# Point mutations in an antibody Fv directed at ThiS

The target is the thiamine biosynthesis protein ThiS from Eubacterium.

Target sequence: MITIIDPFGNQIQLDFYQGMTTNQALEKAQVIFDRLDIVLMNQERIIPPPFETEVEDKSTIRVLRIVSGG

Starting Fv, with heavy (HC) and light (LC) chains each numbered sequentially: VH: EVQLVQSGAEVKKPGSSVKVSCKASGGIFSNSLISWVRQAPGQGLEWMGVILVLFNVANYAQKFQGRVTITADESTSTAYMELSSLRSEDTAVYYCARGIIFEDDPEYWGQGTLVTVSS VL: NFMLTQPHSVSESPGKTVTISCTRSSGDIGDGVVQWYQQRPGSAPTTVIYEDSKRASGVPDRFSGSIDSSSNSASLTISGLKTEDEADYYCQSLVLLRLIYVFGGGTKLTVL

Computed backbone of the complex, before any changes:
């Protein structure tokens, strides 16, 4: 299982499989993000576009909405 | 009101390190993006790196990767930038700049810290 | 990574309008969030425009920011120029998805 946290704080649980990419996880969770968002794995690693980084089992992917551009 | 107060000017020898502090007030410190930017005499602004305080995640400009470390101490609402292996071309004014996430505010800038590297 | 190119200097008479360009070398200007900073000699920068076109508190409405996707650029426009507007101006793009900041080379504005 992996957990997706969208910009609104909703948690989406997905079944893990070996070789799953961050992009595949985000698409399956139907998370919409934009240029004011940061994608974090396990609250410590920034995952950049095109989100080809492979996920690990039991990981958390958070899409964090940044309002101000600081 | 948001304020950033930096530590005082420093004179350093080549090969040493400097650690500049940036104390923030106003807003929630954990909600900070704190960036470090330097300006050599007569030159433009040069980005060094940033810390997202909430998750303790830092990212650095490629030029400084391996020489710069940016940290934050939530108990004192203070960010730090440490630059190692100093050389004369590191002589510059070093600024911190703070964006507050979840707020519709501009970035706020510290007053700057002059670091002079000379033999 | 990309660069932001600004004219080295611009000048214009009091009361006139000036536009300072900021052109992104690769990738889409719209992928980042653009800020503009004003820096007077001996002073720290201050934010004049953030999030492409929002004015910081206390900034006169004669300052405006815009994005032009077709030229892959941002612009700072200052109308009704005053002698106090004489300063260095920097654009900056923050690409949040990569957590990187890129500064333009700066533009010296002279008001003659």
């Amino acid at each position: 299982m992996i957990t997706i946290i969208d910009p609104f704080g909703n948690q989406i649980q997905l079944d893990f499989y070996q070789g799953m990419t961050t992009n595949q996880a985000l698409e399956k969770a139907q998370v919409i993000f934009d240029r004011l968002d940061i994608v974090l794995m396990n609250q410590e690693r920034i995952i950049p576009p095109p989100f080809e980084t492979e996920v690990e089992d039991k990981s958390t992917i958070r899409v964090l909405r940044i309002v101000s551009g600081g | 009101e948001v304020q950033l107060v930096q530590s005082g000017a420093e004179v350093k020898k080549p090969g040493s390190s400097v650690k500049v502090s940036c104390k923030a007030s106003g807003g929630i410190f954990s909600n900070s993006l704190i960036s470090w930017v330097r300006q050599a005499p007569g030159q433009g602004l040069e980005w060094m790196g940033v810390i997202l305080v909430l998750f303790n995640v830092a990212n650095y400009a490629q030029k400084f990767q391996g020489r710069v470390t940016i940290t934050a101490d939530e108990s004192t609402s203070t960010a730090y930038m440490e630059l190692s292996s100093l050389r004369s071309e590191d002589t510059a004014v070093y600024y911190c700049a703070r964006g507050i996430i979840f707020e519709d505010d501009p970035e706020y800038w510290g007053q700057g810290t002059l670091v002079t590297v000379s033999s | 990574n990309f660069m932001l190119t600004q004219p080295h200097s611009v000048s214009e008479s009091p009361g006139k309008t000036v536009t300072i360009s900021c052109t992104r070398s690769s990738g889409d200007i719209g992928d980042g969030v653009v800020q503009w900073y004003q820096q007077r000699p001996g002073s720290a920068p201050t934010t004049v425009i953030y999030e492409d076109s929002k004015r910081a508190s206390g900034v006169p409405d004669r300052f405006s920011g815009s994005i032009d996707s077709s030229s892959n650029s941002a612009s700072l426009t200052i109308s009704g120029l005053k002698t106090e507007d004489e300063a260095d101006y920097y654009c900056q793009s923050l690409v949040l998805l990569r957590l990187i900041y890129v500064f333009g080379g700066g533009t010296k504005l002279t008001v003659l």

All structures and binding changes reported here are computational predictions, not measurements.

Round 1. The HC I100V variant, set against the starting sequence, is predicted to be a weaker binder. HC Ile100, in CDR-H3, has no stable contact with the target, and once it is shortened by one carbon the complex cannot be modelled with confidence. Direct contacts do not explain the loss. The starting design remains the parent sequence.

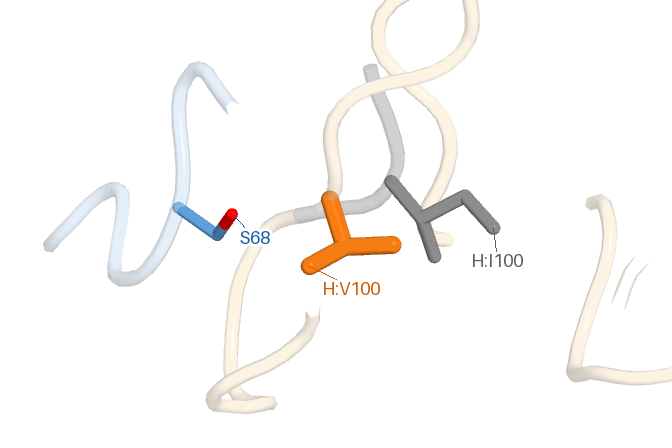
HC I100V near target Ser68, with the old side chain in gray, the new one in orange and the target in blue. Throughout, dashed lines are the polar contacts of just the one model drawn; the text counts only contacts that most of the models share.

Round 2. Carrying HC F55M, the Fv is expected to bind worse than the parent sequence. HC Phe55, in CDR-H2, lies against target Leu40, Gln43, Arg62 and Leu64, whereas the methionine variant has no reliable placement. A flat, rigid ring probably covers this patch better than a flexible chain. Phenylalanine is retained.

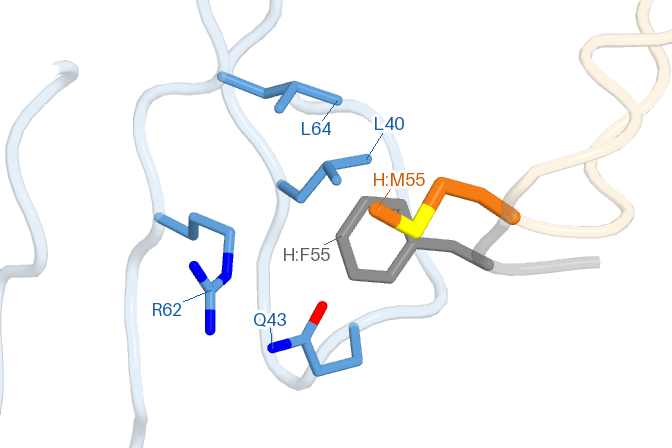
HC F55M with target Leu40, Gln43, Arg62 and Leu64.

Round 3. The prediction for LC D52Q is a large setback. LC Asp52, in CDR-L2, forms a salt bridge with target Arg35, and the variant yields no dependable bound structure. Glutamine can form hydrogen bonds but carries no charge, so loss of the ion pair is the likely cause. Aspartate stays.

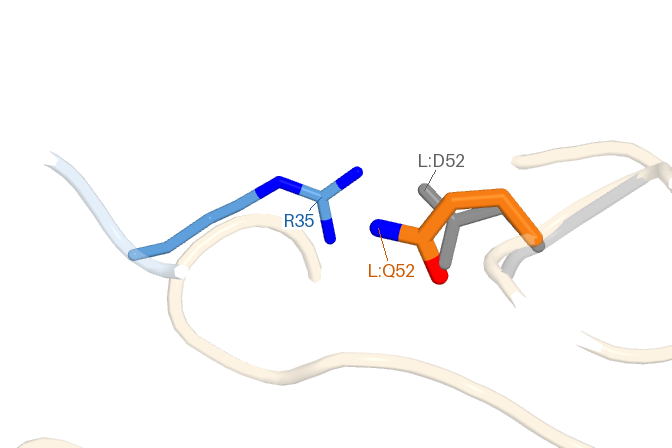
LC D52Q, overlaid on the parent's pose, with target Arg35.

Round 4. As a result of HC V57R, much of the predicted affinity is lost. HC Val57, in CDR-H2, rests on target Glu44 and Ile46. Arginine could in principle pair with that glutamate, but no convincing binding arrangement emerges. Its long, charged side chain may be unable to reproduce the close fit of valine, and the mutation is dropped.

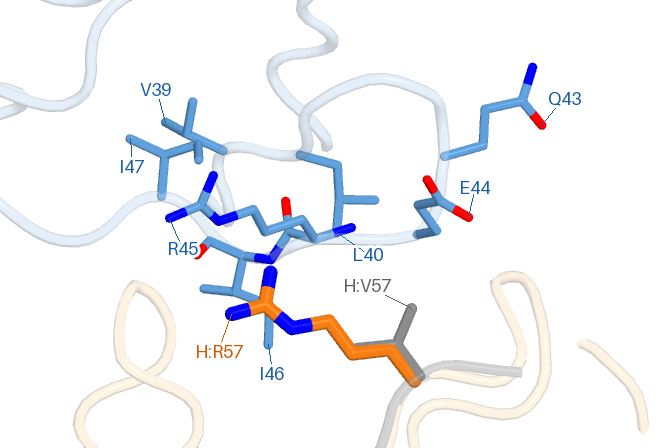
HC V57R, overlaid on the parent's pose, with target residues including Leu40, Gln43, Glu44 and Ile46.

Round 5. In a word, the computed outcome of HC G99L is better. HC Gly99, in CDR-H3, makes no persistent target contact, while leucine just reaches target Val67. So light a contact may not account for the whole gain, and leucine might also steady the loop by restricting its backbone. The mutation enters the parent sequence.

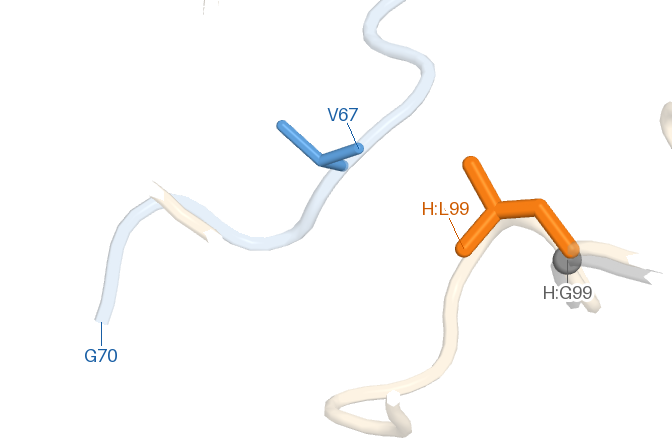
HC G99L with target Val67 and Gly70.

Round 6. In this Fv, HC F102G boosts predicted binding. In the parent sequence, HC Phe102 of CDR-H3 leans on target Leu64 and shares a main-chain hydrogen bond with target Ile66. Glycine gives up the side-chain contact but keeps the bond. One reading is that removing the ring lets the loop pair with the target backbone under less strain. The mutation is carried forward.

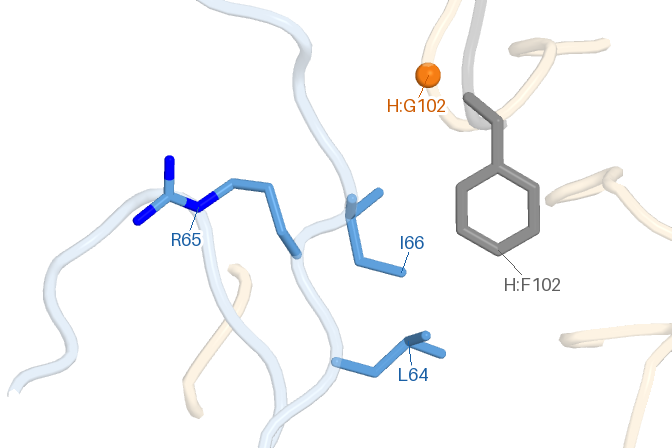
HC F102G with target Leu64, Arg65 and Ile66.

Round 7. The HC L99I variant, set against the parent sequence, is modelled as a roughly equivalent binder. HC Leu99 grazes target Ile66 and Val67, and isoleucine grazes only Val67. With contact this slight, the branching of the aliphatic side chain seems to matter little. Leucine is kept.

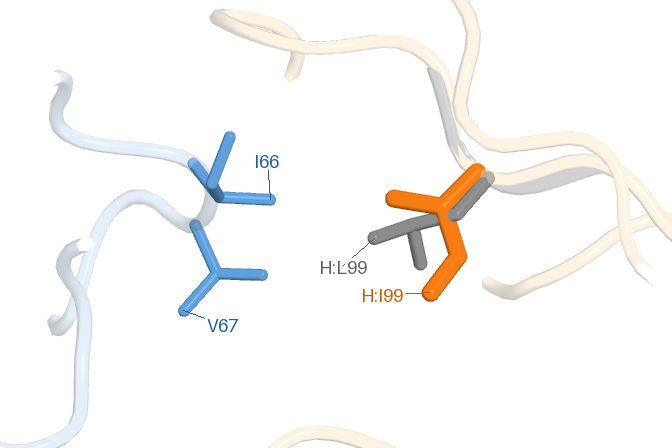
HC L99I with target Ile66 and Val67.

Round 8. Carrying LC L99F, the Fv is predicted to bind far better than the parent sequence. LC Leu99, in CDR-L3, contacts target Ile46 alone, whereas phenylalanine spans Ile38 and Ile46. Elsewhere, LC Lys54 gains a hydrogen bond to target Ser68, LC Leu97 gains contact with target Asp34, and LC Leu96 loses contact with target Ile38. The larger ring plausibly covers more hydrophobic surface, although the surrounding adjustments may contribute. The mutation joins the parent sequence.

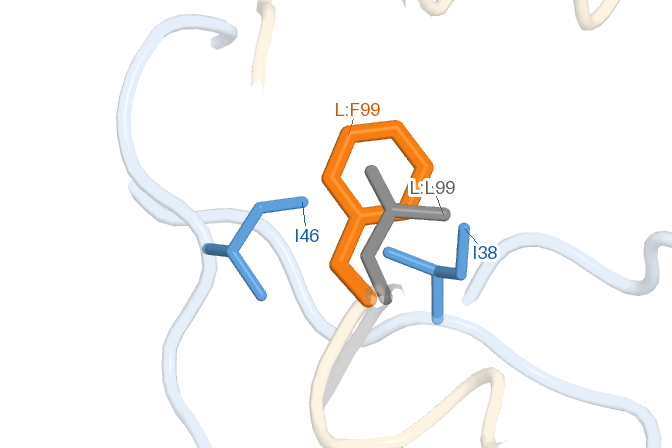
LC L99F with target Ile38 and Ile46.

Round 9. The prediction for HC A58P is an essentially neutral change. Neither alanine nor proline at this CDR-H2 position engages the target consistently, and the backbone constraint of proline appears to be tolerated without benefit. The parent sequence is unchanged.

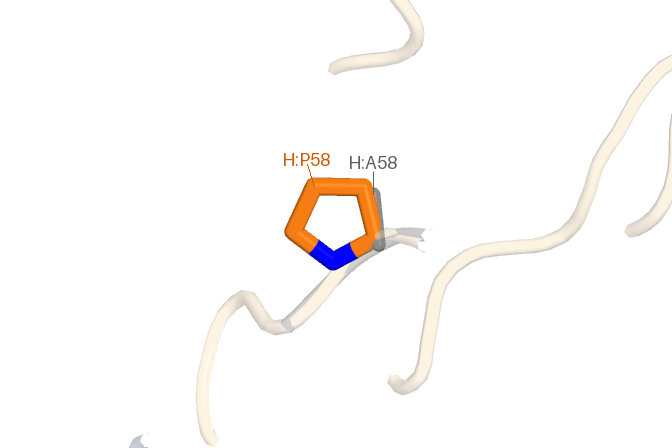
HC A58P, with no target residue near enough to be shown.

Round 10. As a result of HC V57Y, computed affinity falls sharply. Valine sits against target Glu44 and Ile46, but the tyrosine variant cannot be positioned reliably. Taken with the arginine result, this suggests a site poorly suited to large side chains, whether charged or aromatic. Valine stays.

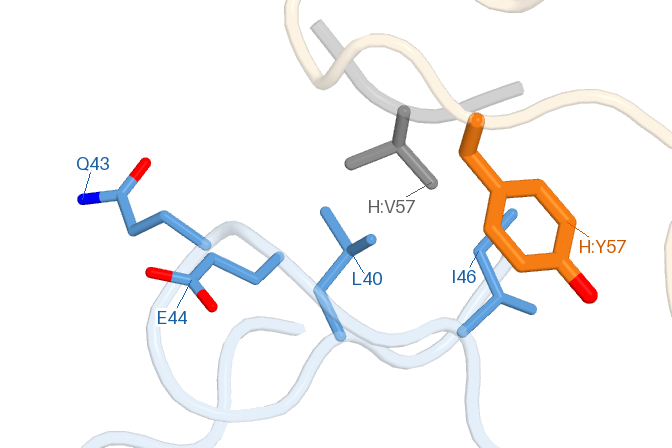
HC V57Y with target Leu40, Gln43, Glu44 and Ile46.

Round 11. The modelled effect of LC R98H is, in a word, neutral. LC Arg98, in CDR-L3, lies on target Pro49, and histidine meets both Pro48 and Pro49. The added contact brings no evident advantage, and the full positive charge of arginine seems dispensable. The mutation is not adopted.

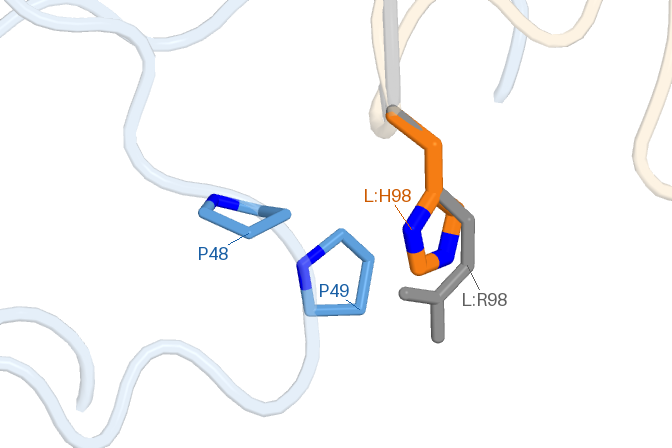
LC R98H with target Pro48 and Pro49.

Round 12. In this Fv, HC V57A greatly reduces predicted binding. Alanine lacks the two methyl groups with which valine can reach target Glu44 and Ile46, and the variant gives no trustworthy complex. Since both smaller and larger replacements fare badly, the site probably requires something close to the size and shape of valine, which is retained.

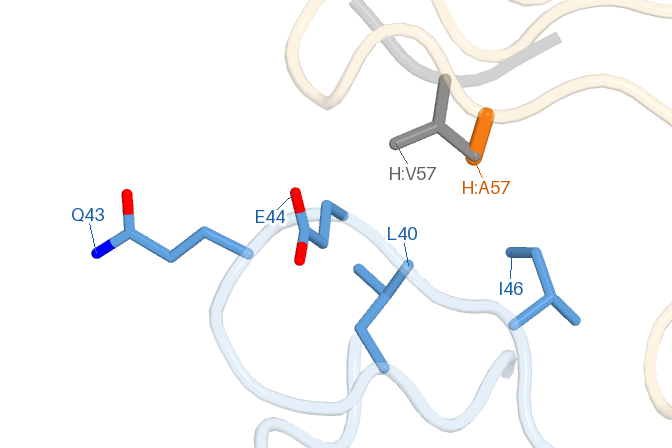
HC V57A with target Leu40, Gln43, Glu44 and Ile46.

Round 13. The LC V33D variant, set against the parent sequence, is predicted to be a much weaker binder. LC Val33, in CDR-L1, only brushes target Arg35, Leu36 and Val67, and with aspartate the binding geometry becomes uncertain. The cost of stripping water from a carboxylate beside two hydrophobic residues may outweigh any attraction to the arginine. The mutation is discarded.

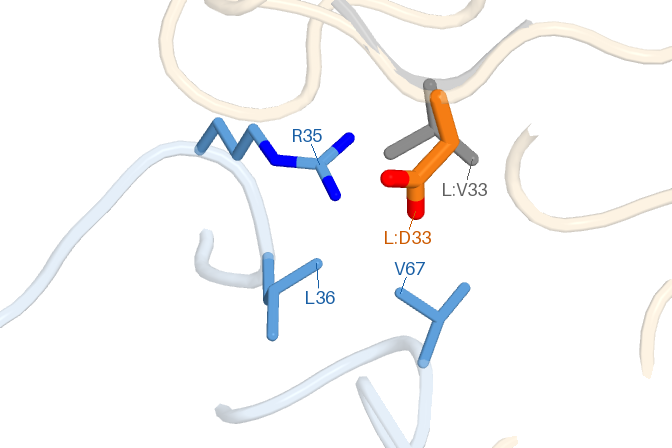
LC V33D, overlaid on the parent's pose, with target Arg35, Leu36 and Val67.

Round 14. Carrying LC L97I, the Fv is expected to bind far worse than the parent sequence. LC Leu97, in CDR-L3, nestles against target Phe33, Asp34, Arg35 and Pro49. Isoleucine keeps Phe33 and Pro49 and adds Phe51, but loses Asp34 and Arg35. The two side chains are isomers, so shape is the likely cause: branching nearer the backbone appears to fit this target loop poorly. Leucine remains.

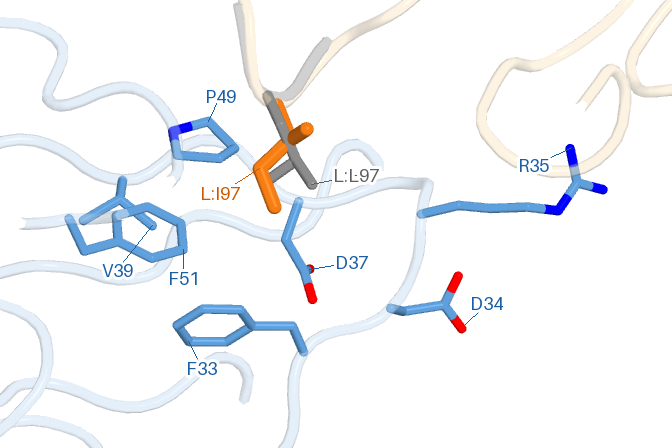
LC L97I with target residues including Phe33, Asp34, Arg35, Pro49 and Phe51.

Round 15. The prediction for LC R98M is little or no change. Like histidine, methionine contacts target Pro48 as well as the Pro49 that arginine reaches. Three chemically different residues perform alike, which suggests a permissive position where each offers enough surface to the proline rings. Arginine is kept.

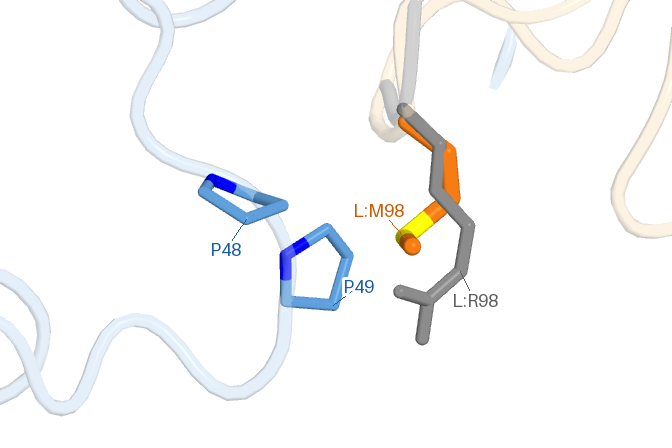
LC R98M with target Pro48 and Pro49.

The best design carries HC G99L + HC F102G + LC L99F. It has a confidently modelled interface and is predicted to bind far better than the starting Fv.

Final sequence: VH: EVQLVQSGAEVKKPGSSVKVSCKASGGIFSNSLISWVRQAPGQGLEWMGVILVLFNVANYAQKFQGRVTITADESTSTAYMELSSLRSEDTAVYYCARLIIGEDDPEYWGQGTLVTVSS VL: NFMLTQPHSVSESPGKTVTISCTRSSGDIGDGVVQWYQQRPGSAPTTVIYEDSKRASGVPDRFSGSIDSSSNSASLTISGLKTEDEADYYCQSLVLLRFIYVFGGGTKLTVL

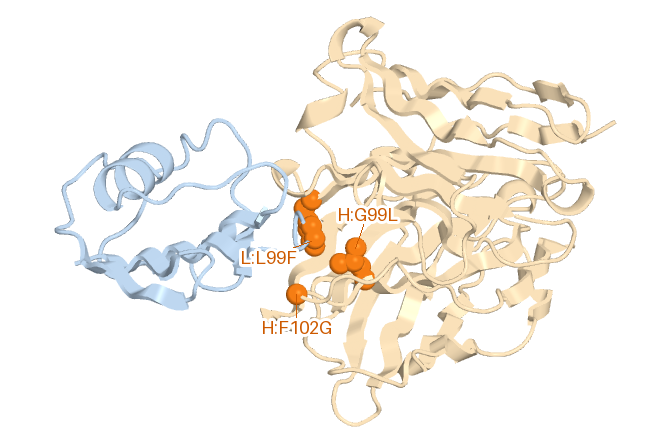
The final complex, with the target in pale blue, the Fv in pale orange and the side chains that differ from the start as orange spheres.

Against ThiS, the predictions favor closely fitted hydrophobic side chains over target Ile38, Leu40, Ile46, Leu64 and Ile66. Phenylalanine is preferred at HC 55 and LC 99, and valine at HC 57. HC Leu33, HC Leu52, HC Ile101 and LC Leu96 also cover this surface, though they are untested by mutation. On the target loops, the predictions favor leucine at LC 97, against Phe33 through Arg35, and a negative charge at LC 52, opposite Arg35. LC Gly32 adds a backbone hydrogen bond to that arginine, and LC Glu51 and LC Lys54 bond to target Ser68.

In CDR-H3, the predictions favor leucine or isoleucine at HC 99 and glycine at HC 102, whose backbone pairs with target Ile66. LC 98 accepts arginine, histidine or methionine, and HC 58 accepts alanine or proline. The predictions argue against replacing the ring at HC 55, resizing HC 57, shortening HC Ile100, neutralizing LC Asp52, placing an acid at LC 33 or moving the branch point at LC 97.